# Fitting a nanobody to the β-sheet of a Thiohalophilus protein

An exposed β-sheet poses an awkward chemical problem: greasy, polar and charged side chains lie side by side, and a binder must cover the first without stranding the others away from water. The site here was such a surface, on a polyketide cyclase/dehydrase/lipid transport protein from Thiohalophilus.

Target sequence: MVACLCPAALHAGEILHSQVRRDGDHFLIHLQMQIDVPTNAVYRQLTDYDQLHRLSEVIVSSRVIDTQGERQRVEVISEGCVLVFCRRVTQVQIATSLGQGYIRLIDDPQQSDFHSGRTLWHIAPAGHGTRVTLSADLQPRFWVPPLIGTAIFKHKLLNESTTLINNLEQRAPDVP

Starting nanobody: EVQLVESGGGLVQAGGSLRLSCVASGIDLDDFVNAWYRQPPGNERDWVATIFSSFSFYADSVKGRFTVSRDNAKNTLYLQMNSLEPEDTATYYCWDVLNRIWGQGTLVTVSS

Backbone model:
Amino acid sequence: MVACLCPAALHAGEILHSQVRRDGDHFLIHLQMQIDVPTNAVYRQLTDYDQLHRLSEVIVSSRVIDTQGERQRVEVISEGCVLVFCRRVTQVQIATSLGQGYIRLIDDPQQSDFHSGRTLWHIAPAGHGTRVTLSADLQPRFWVPPLIGTAIFKHKLLNESTTLINNLEQRAPDVP
Amino acid sequence: EVQLVESGGGLVQAGGSLRLSCVASGIDLDDFVNAWYRQPPGNERDWVATIFSSFSFYADSVKGRFTVSRDNAKNTLYLQMNSLEPEDTATYYCWDVLNRIWGQGTLVTVSS
Repeated sequence: MVACLCPAALHAGEILHSQVRRDGDHFLIHLQMQIDVPTNAVYRQLTDYDQLHRLSEVIVSSRVIDTQGERQRVEVISEGCVLVFCRRVTQVQIATSLGQGYIRLIDDPQQSDFHSGRTLWHIAPAGHGTRVTLSADLQPRFWVPPLIGTAIFKHKLLNESTTLINNLEQRAPDVP
Repeated sequence: EVQLVESGGGLVQAGGSLRLSCVASGIDLDDFVNAWYRQPPGNERDWVATIFSSFSFYADSVKGRFTVSRDNAKNTLYLQMNSLEPEDTATYYCWDVLNRIWGQGTLVTVSS
């Protein structure tokens, strides 16, 4: 069991870069993560849209509403709280797998709590695991406090990213 | 037909600068996300920089030295490369994510 105590061989995944910036009504998000899981298992879990709640503490439900070829219409309902103030957010997005590990999600403004939303995931092999990059431009329909809202959002993004990394790594043996 | 054409590569001494261009036809580059990648000789294609809306991101190896920008009127993506090092030697490619299109690449060689 002494050999099992060597910490250098077993590093958990980590957040490499995170940035949240407010530009008028838009929130620009860029996040890069290193995940100690094979790329195919990361990709399968992130595209299992009926089960995204298993990867998140804030997702209440997620499901595929409609499928047309490589396009899937996905409803995600999330709930986040700051102190005693909680907000439930509904997001309906058209998810398109673009190949080479890219996934594009476009918000449907008719069914989302966003005036507009464009999200890109890139999932690619890196080192012993997977590099995941998230870029998003979101325009909420709901009010977000100036200044403090951006800081709160970044803090929650970092917490959710840590949770995501841990869940992806923990659930990887169960992926078919 | 949708095409991306890179230009501006060449031979430059270490410490020098180059500006790469990627001209798009058949698509509008301001539609979402565009990126620069590079493939060093004998190696895989590595991410260099991304422009996303008005936001720019860089690989650690080029941060502070490279700047990505976009000119919507000219439908052109740029990569300004300063303080070039021999390790920057590679074929540079632009990438349009929405249409899943790579350009043909432009070779940059940085000599000691």

All structures and binding effects described here were computed, and none was measured. Numbering is sequential along each chain and follows no antibody scheme. A script chose the replacements and applied them to the incumbent, the best design so far. Residues belong to the nanobody unless marked as the target's.

## The CDR2 face and the neighbouring CDR3 patch

F32W+S54P+F57P left predicted affinity about the same. In a shifted pose, Trp32 lost the hold Phe32 had on target Arg118, Thr119 and Leu120, while Pro54 reached target Leu28 and Pro57 added target Thr133 to His30. Gains and losses may have cancelled, and the starting nanobody remained the incumbent.

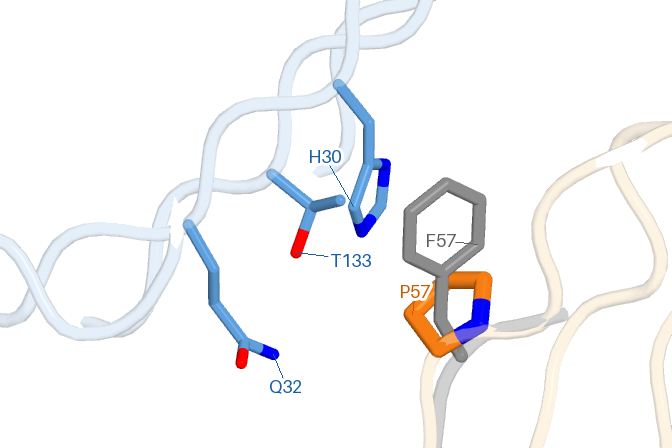
F57P near target His30, Gln32 and Thr133, with the old binder laid onto the new pose (old side chain gray, new orange, target residues blue). The close-ups each come from a single predicted structure, whose polar contacts are dashed; the text goes by what most predictions agree on, which may be fewer bonds.

With S56T+V97I, the modelled interface improved. Val97 had rested on target Tyr102 and Leu120; the larger Ile97 lay against target Leu98 and Tyr102, plausibly a better hydrophobic fit. The pose shifted, Thr50 gained packing and a hydrogen bond with target Tyr102, and Thr56 grazed target His30. Neither replacement was tested alone, and both were carried forward.

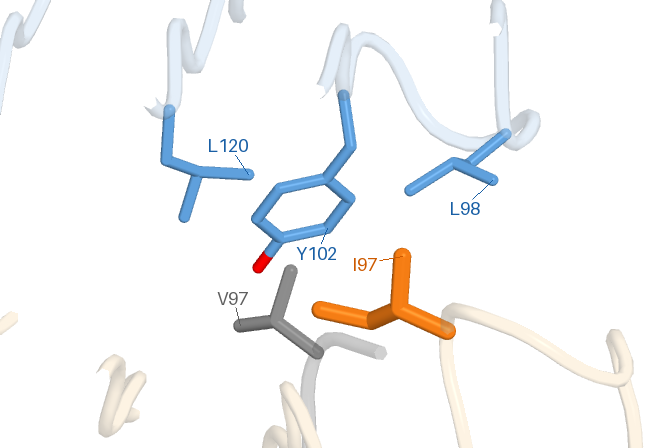
V97I beside target Leu98, Tyr102 and Leu120.

Predicted affinity was far lower for F52M+F57S+L98D. Phe52 had covered target Arg118, Thr119, Leu120 and Ser135, of which Met52 kept only Ser135. Ser57 offered glancing contacts where Phe57 had pressed on target His30, His122 and Thr133. A salt bridge from Asp98 to target Arg104 apparently could not make up for two missing rings.

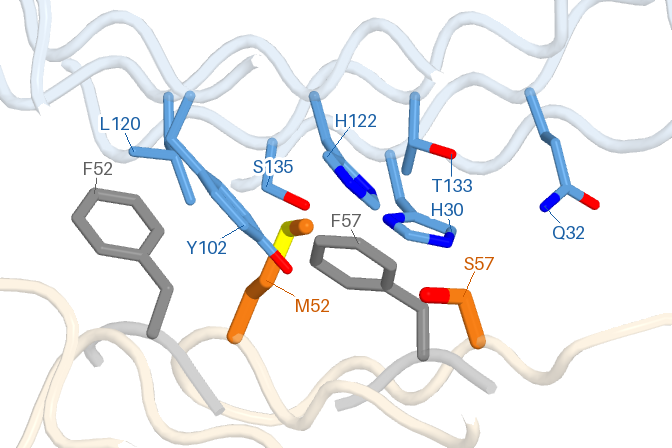
F52M and F57S with target His30, Leu120, His122, Thr133 and Ser135.

F52M+L98D decreased predicted affinity sharply. Met52 moved toward target Leu28, Ala136 and Asp137, while Asp98 formed a salt bridge with target Arg118. Keeping Phe57 was thus no rescue, although the effects of the two remaining replacements could not be separated.

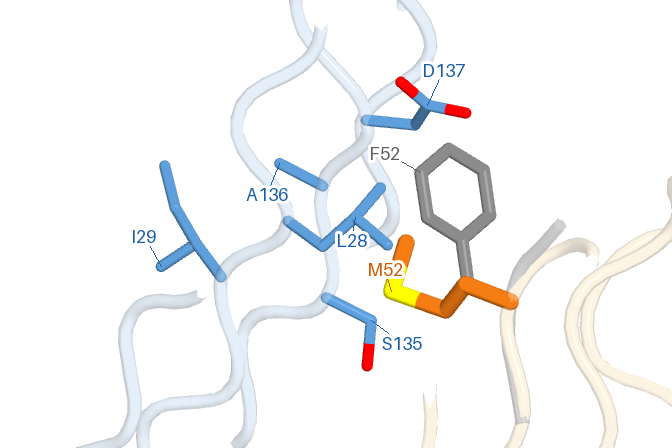
F52M near target Leu28, Ser135, Ala136 and Asp137, with the old binder laid onto the new pose.

## The edges of the site

Under F52Y+F55W+R100L, the modelled interface deteriorated severely. No reliable pose emerged, so the cause was uncertain. In the incumbent, Phe55 had spanned target Leu28, Ile29, His30, Ser135 and Ala136. Arg100 had paired with target Glu70 and hydrogen-bonded to the backbone of target Ser97 and Leu98, which a leucine side chain cannot do.

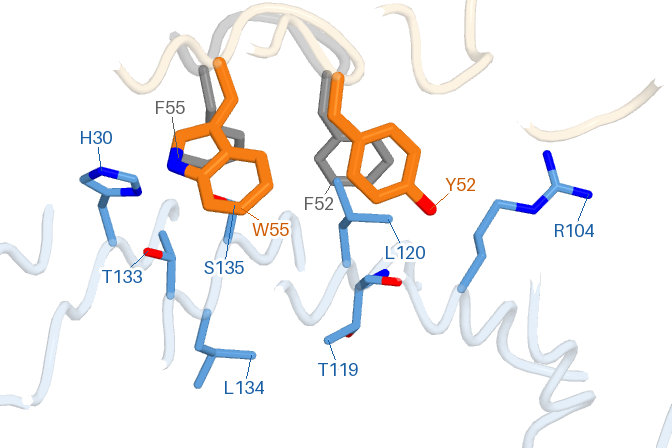
F55W and F52Y laid onto the incumbent's pose, near target His30, Thr119, Leu120 and Ser135.

D31E+S53G+I97E gave much lower predicted affinity, and the nanobody could not be placed with confidence. Asp31 and Ser53 had only brushed the target, so the likeliest problem was a charge replacing Ile97 against target Leu98 and Tyr102.

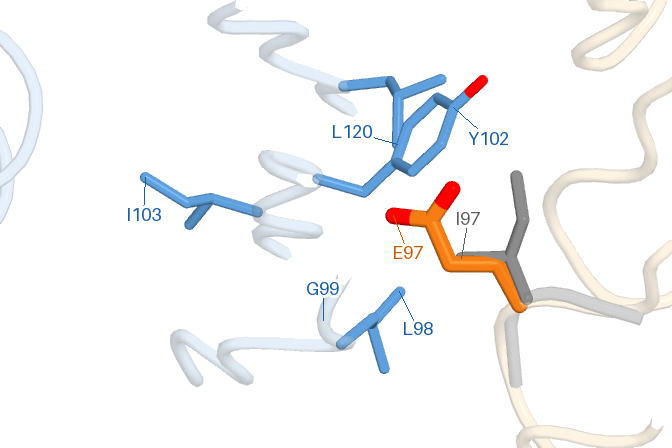
I97E laid onto the incumbent's pose, near target Leu98, Tyr102 and Leu120.

Predicted affinity decreased steeply with V33Y+S53D+R100S. The pose shifted, and Tyr33 extended from target Leu120 to His30 and Ser135. Asp53 paired with target Arg118 but approached the like charge of target Asp137. Ser100 met target Gln100 in place of arginine's polar partners, and Thr50 lost target Tyr102.

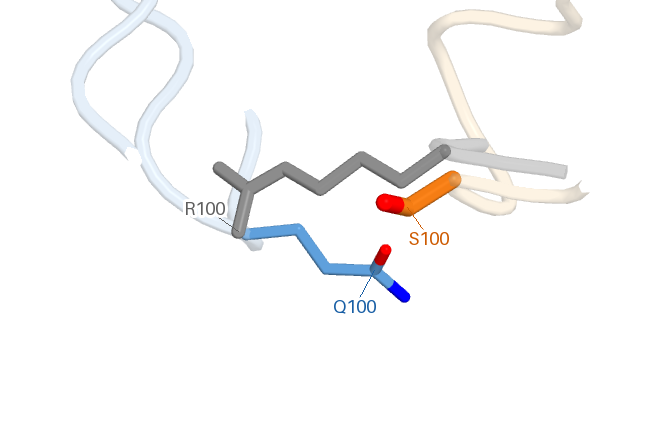
R100S beside target Gln100, with the old binder laid onto the new pose.

F55M+T56F+I97F made the modelled interface deteriorate greatly. Met55 retained only target Ile29 from the patch under Phe55, and Phe56 found no steady partner. Phe97 kept isoleucine's partners, which made the lost ring at 55 the more visible suspect.

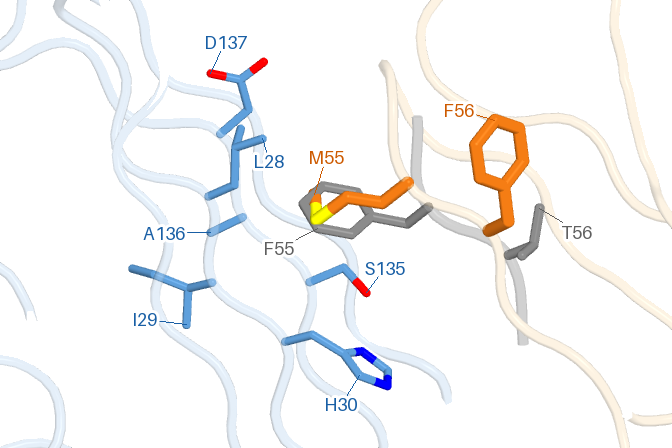
F55M and T56F with target Leu28, Ile29, His30 and Ser135.

For D31N+V33I+F55L, predicted affinity was far lower. Ile33 stayed on target Leu120 and Asn31 gave up only a marginal contact, but Leu55 merely skimmed target Gln19, Ile29 and His30. This suggested that hydrophobicity without a broad, flat ring was insufficient there.

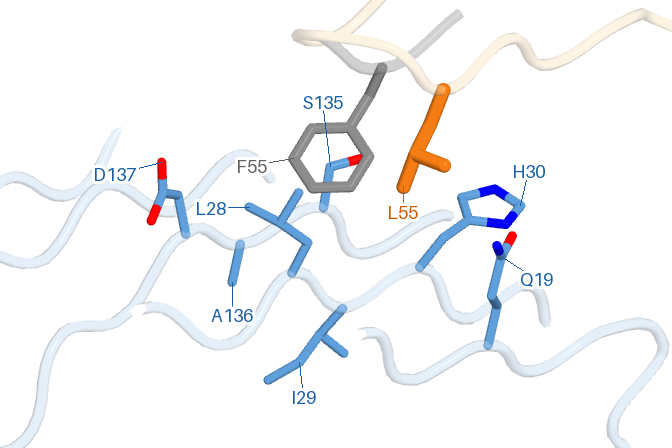
F55L with target Gln19, Leu28, Ile29 and His30.

The modelled interface deteriorated badly with D31N+T50P+F57I, leaving no dependable pose to interpret. Proline lacks the hydroxyl that Thr50 could offer target Tyr102 and may have distorted its strand. Ile57 also removed the ring that had lain on target His30 and His122.

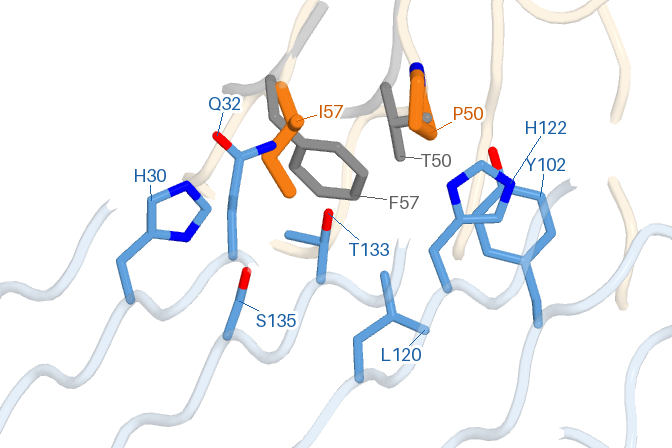
F57I and T50P laid onto the incumbent's pose, near target His30, Tyr102 and His122.

F55Y+R100N brought a large decrease in predicted affinity and no trustworthy pose. Short, neutral asparagine could not reproduce the salt bridge to target Glu70, though the added hydroxyl at 55 might also have been costly to bury.

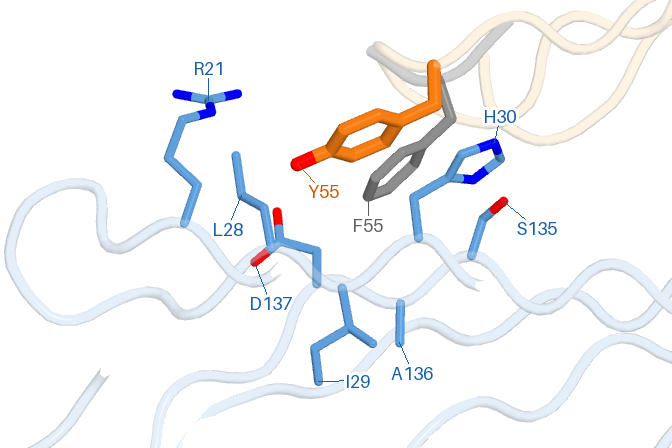
F55Y laid onto the incumbent's pose, near target Leu28, Ile29, His30 and Ala136.

With A35Q+F55Q, predicted affinity was much lower, and the pose was uncertain. Polar Gln55 probably suited phenylalanine's patch poorly, while Gln35 may have crowded a spot where alanine had just reached target Tyr102.

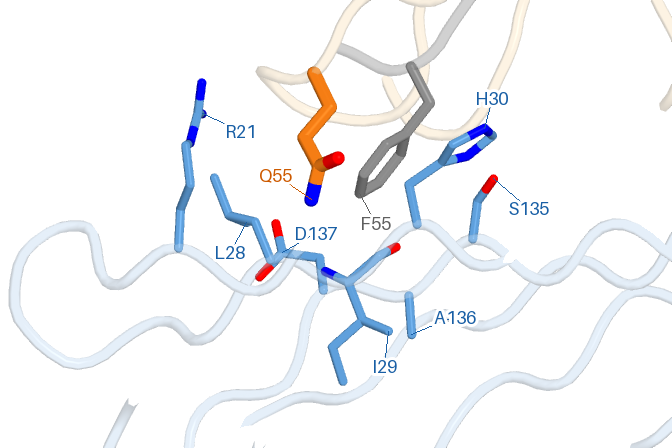
F55Q with target Leu28, Ile29, His30 and Ala136.

## CDR1 and the target's arginines

L29I+V33A+L98D increased predicted affinity. Where the nanobody's Leu98 had leaned on target Arg104, Asp98 formed a salt bridge. Ala33 eased away from target Leu120, Asp31 gained a backbone hydrogen bond to target Arg118, and position 29 stayed out of contact. All three replacements entered the incumbent. Because L98D had also appeared in the designs carrying F52M, methionine became the likelier cause of those losses.

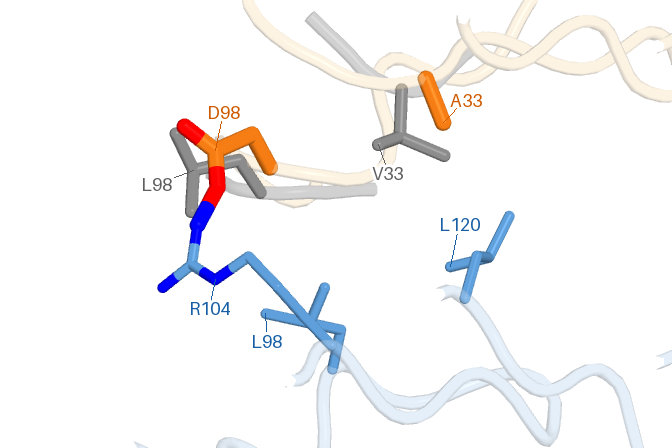
L98D and V33A with target Leu98, Arg104 and Leu120.

## The middle of the sheet

Predicted affinity was lower for D30E+F52M+F57S. Glu30 grazed target Arg118, and this time Met52 kept phenylalanine's partners. Ser57, however, lost target His30 and His122, and Phe55 lost target Ser135, so thinner packing was a plausible cause.

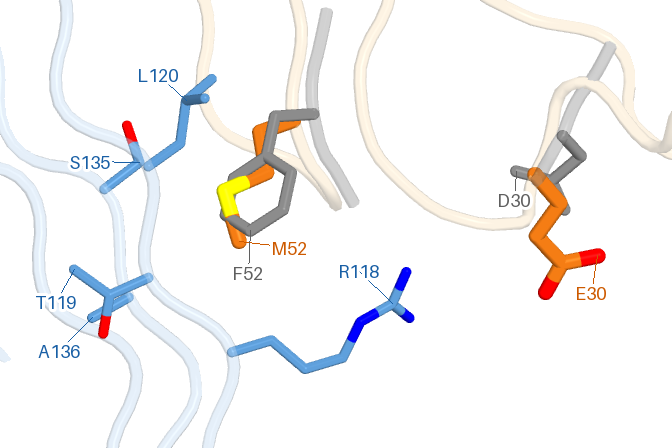
F52M and D30E with target Arg118, Thr119, Leu120 and Ser135.

D30E+N34L+F57Y improved the modelled interface. Tyr57 preserved the ring's packing on target His30, His122 and Thr133 and added a hydrogen bond to that same His122. This was the most visible gain, but Glu30 and Leu34, neither in steady contact, may have acted through the shape of CDR1, where Phe32 withdrew from target Arg104, Arg118 and Leu120. This design became the incumbent.

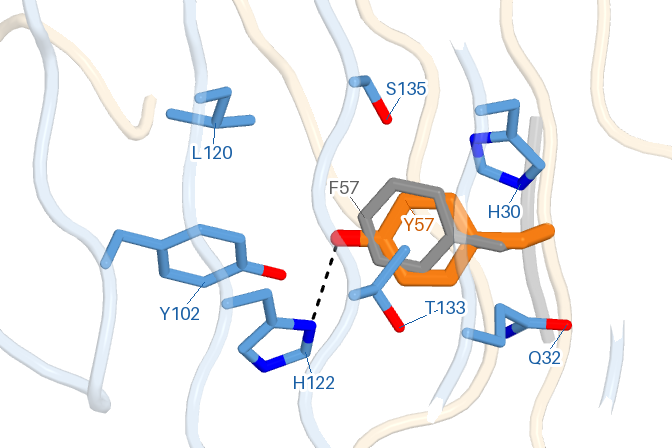
F57Y with target His30, His122 and Thr133.

After F52L+Y57F+I97V, predicted affinity decreased. Leu52 held target Leu120 and Ser135 but not Arg118 or Thr119, Phe57 lacked the hydrogen bond to target His122, and Val97 exchanged target Leu98 for Leu120. Any of these could have contributed.

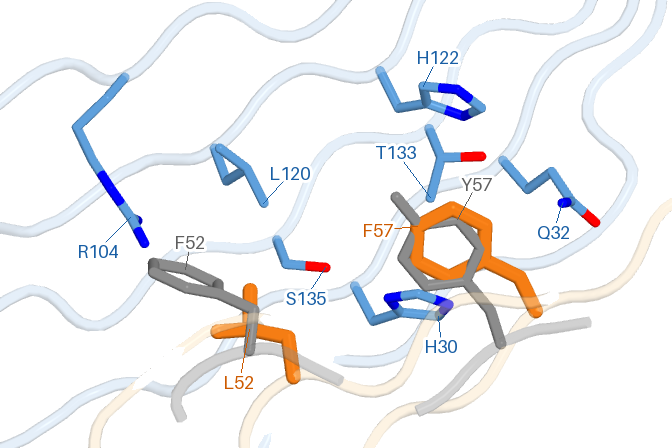
Y57F and F52L with target His30, Leu120, His122 and Ser135.

F52L+R100Y left predicted affinity far lower. Leu52 again covered less of the sheet. Tyr100 still lay on target Leu98 but lost the salt bridge to target Glu70 and the hydrogen bond to the backbone of target Ser97, suggesting that packing alone could not replace arginine.

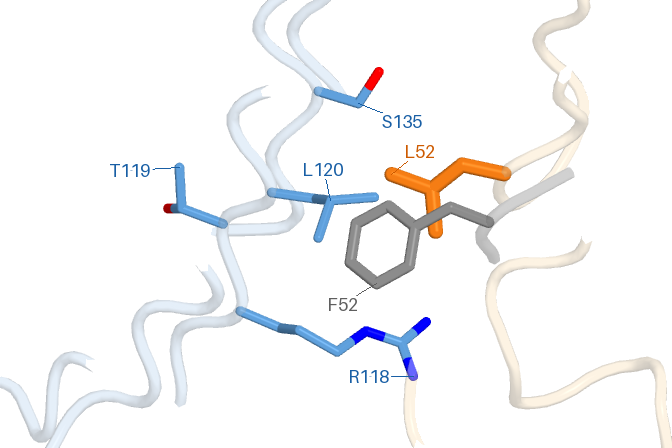
F52L with target Arg118, Thr119, Leu120 and Ser135.

## The whole interface

The best design overall carried L29I+D30E+V33A+N34L+S56T+F57Y+V97I+L98D. Its predicted affinity was far higher than that of the starting nanobody, and its interface was modelled with confidence.

Final sequence: EVQLVESGGGLVQAGGSLRLSCVASGIDIEDFALAWYRQPPGNERDWVATIFSSFTYYADSVKGRFTVSRDNAKNTLYLQMNSLEPEDTATYYCWDIDNRIWGQGTLVTVSS

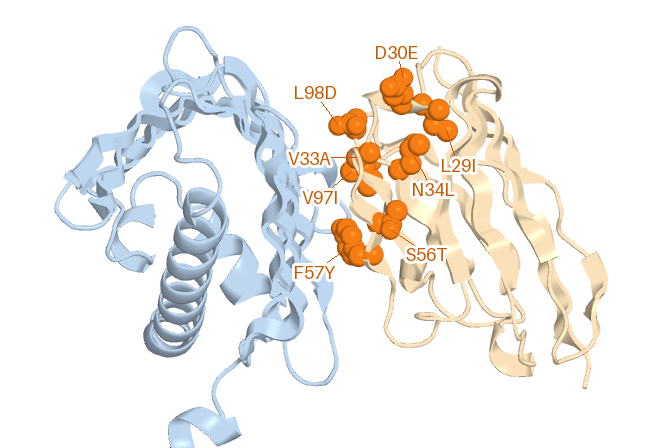
The final complex, with the target pale blue, the nanobody pale orange and side chains that differ from the start as orange spheres.

The predictions favored aromatic rings from CDR2 across the sheet: Phe52 over target Arg118 to Leu120, Phe55 over target Leu28 to His30, and Tyr57 hydrogen-bonded to target His122. Around target Tyr102 they favored small, polar Thr50 and hydrophobic Ile97. Complementary charges flanked this core, with Asp98 facing target Arg104 and Arg100 facing target Glu70. Framework Trp47 on target Tyr102 and His122, and Asp60 on target Arg131, also took part but were never varied.

The predictions disfavored designs that traded these rings for aliphatic or small polar side chains, put a charge at 97 or proline at 50, or removed Arg100. The exception was Pro57, tolerated in a shifted pose. Since every design combined replacements, each of these preferences remained an inference.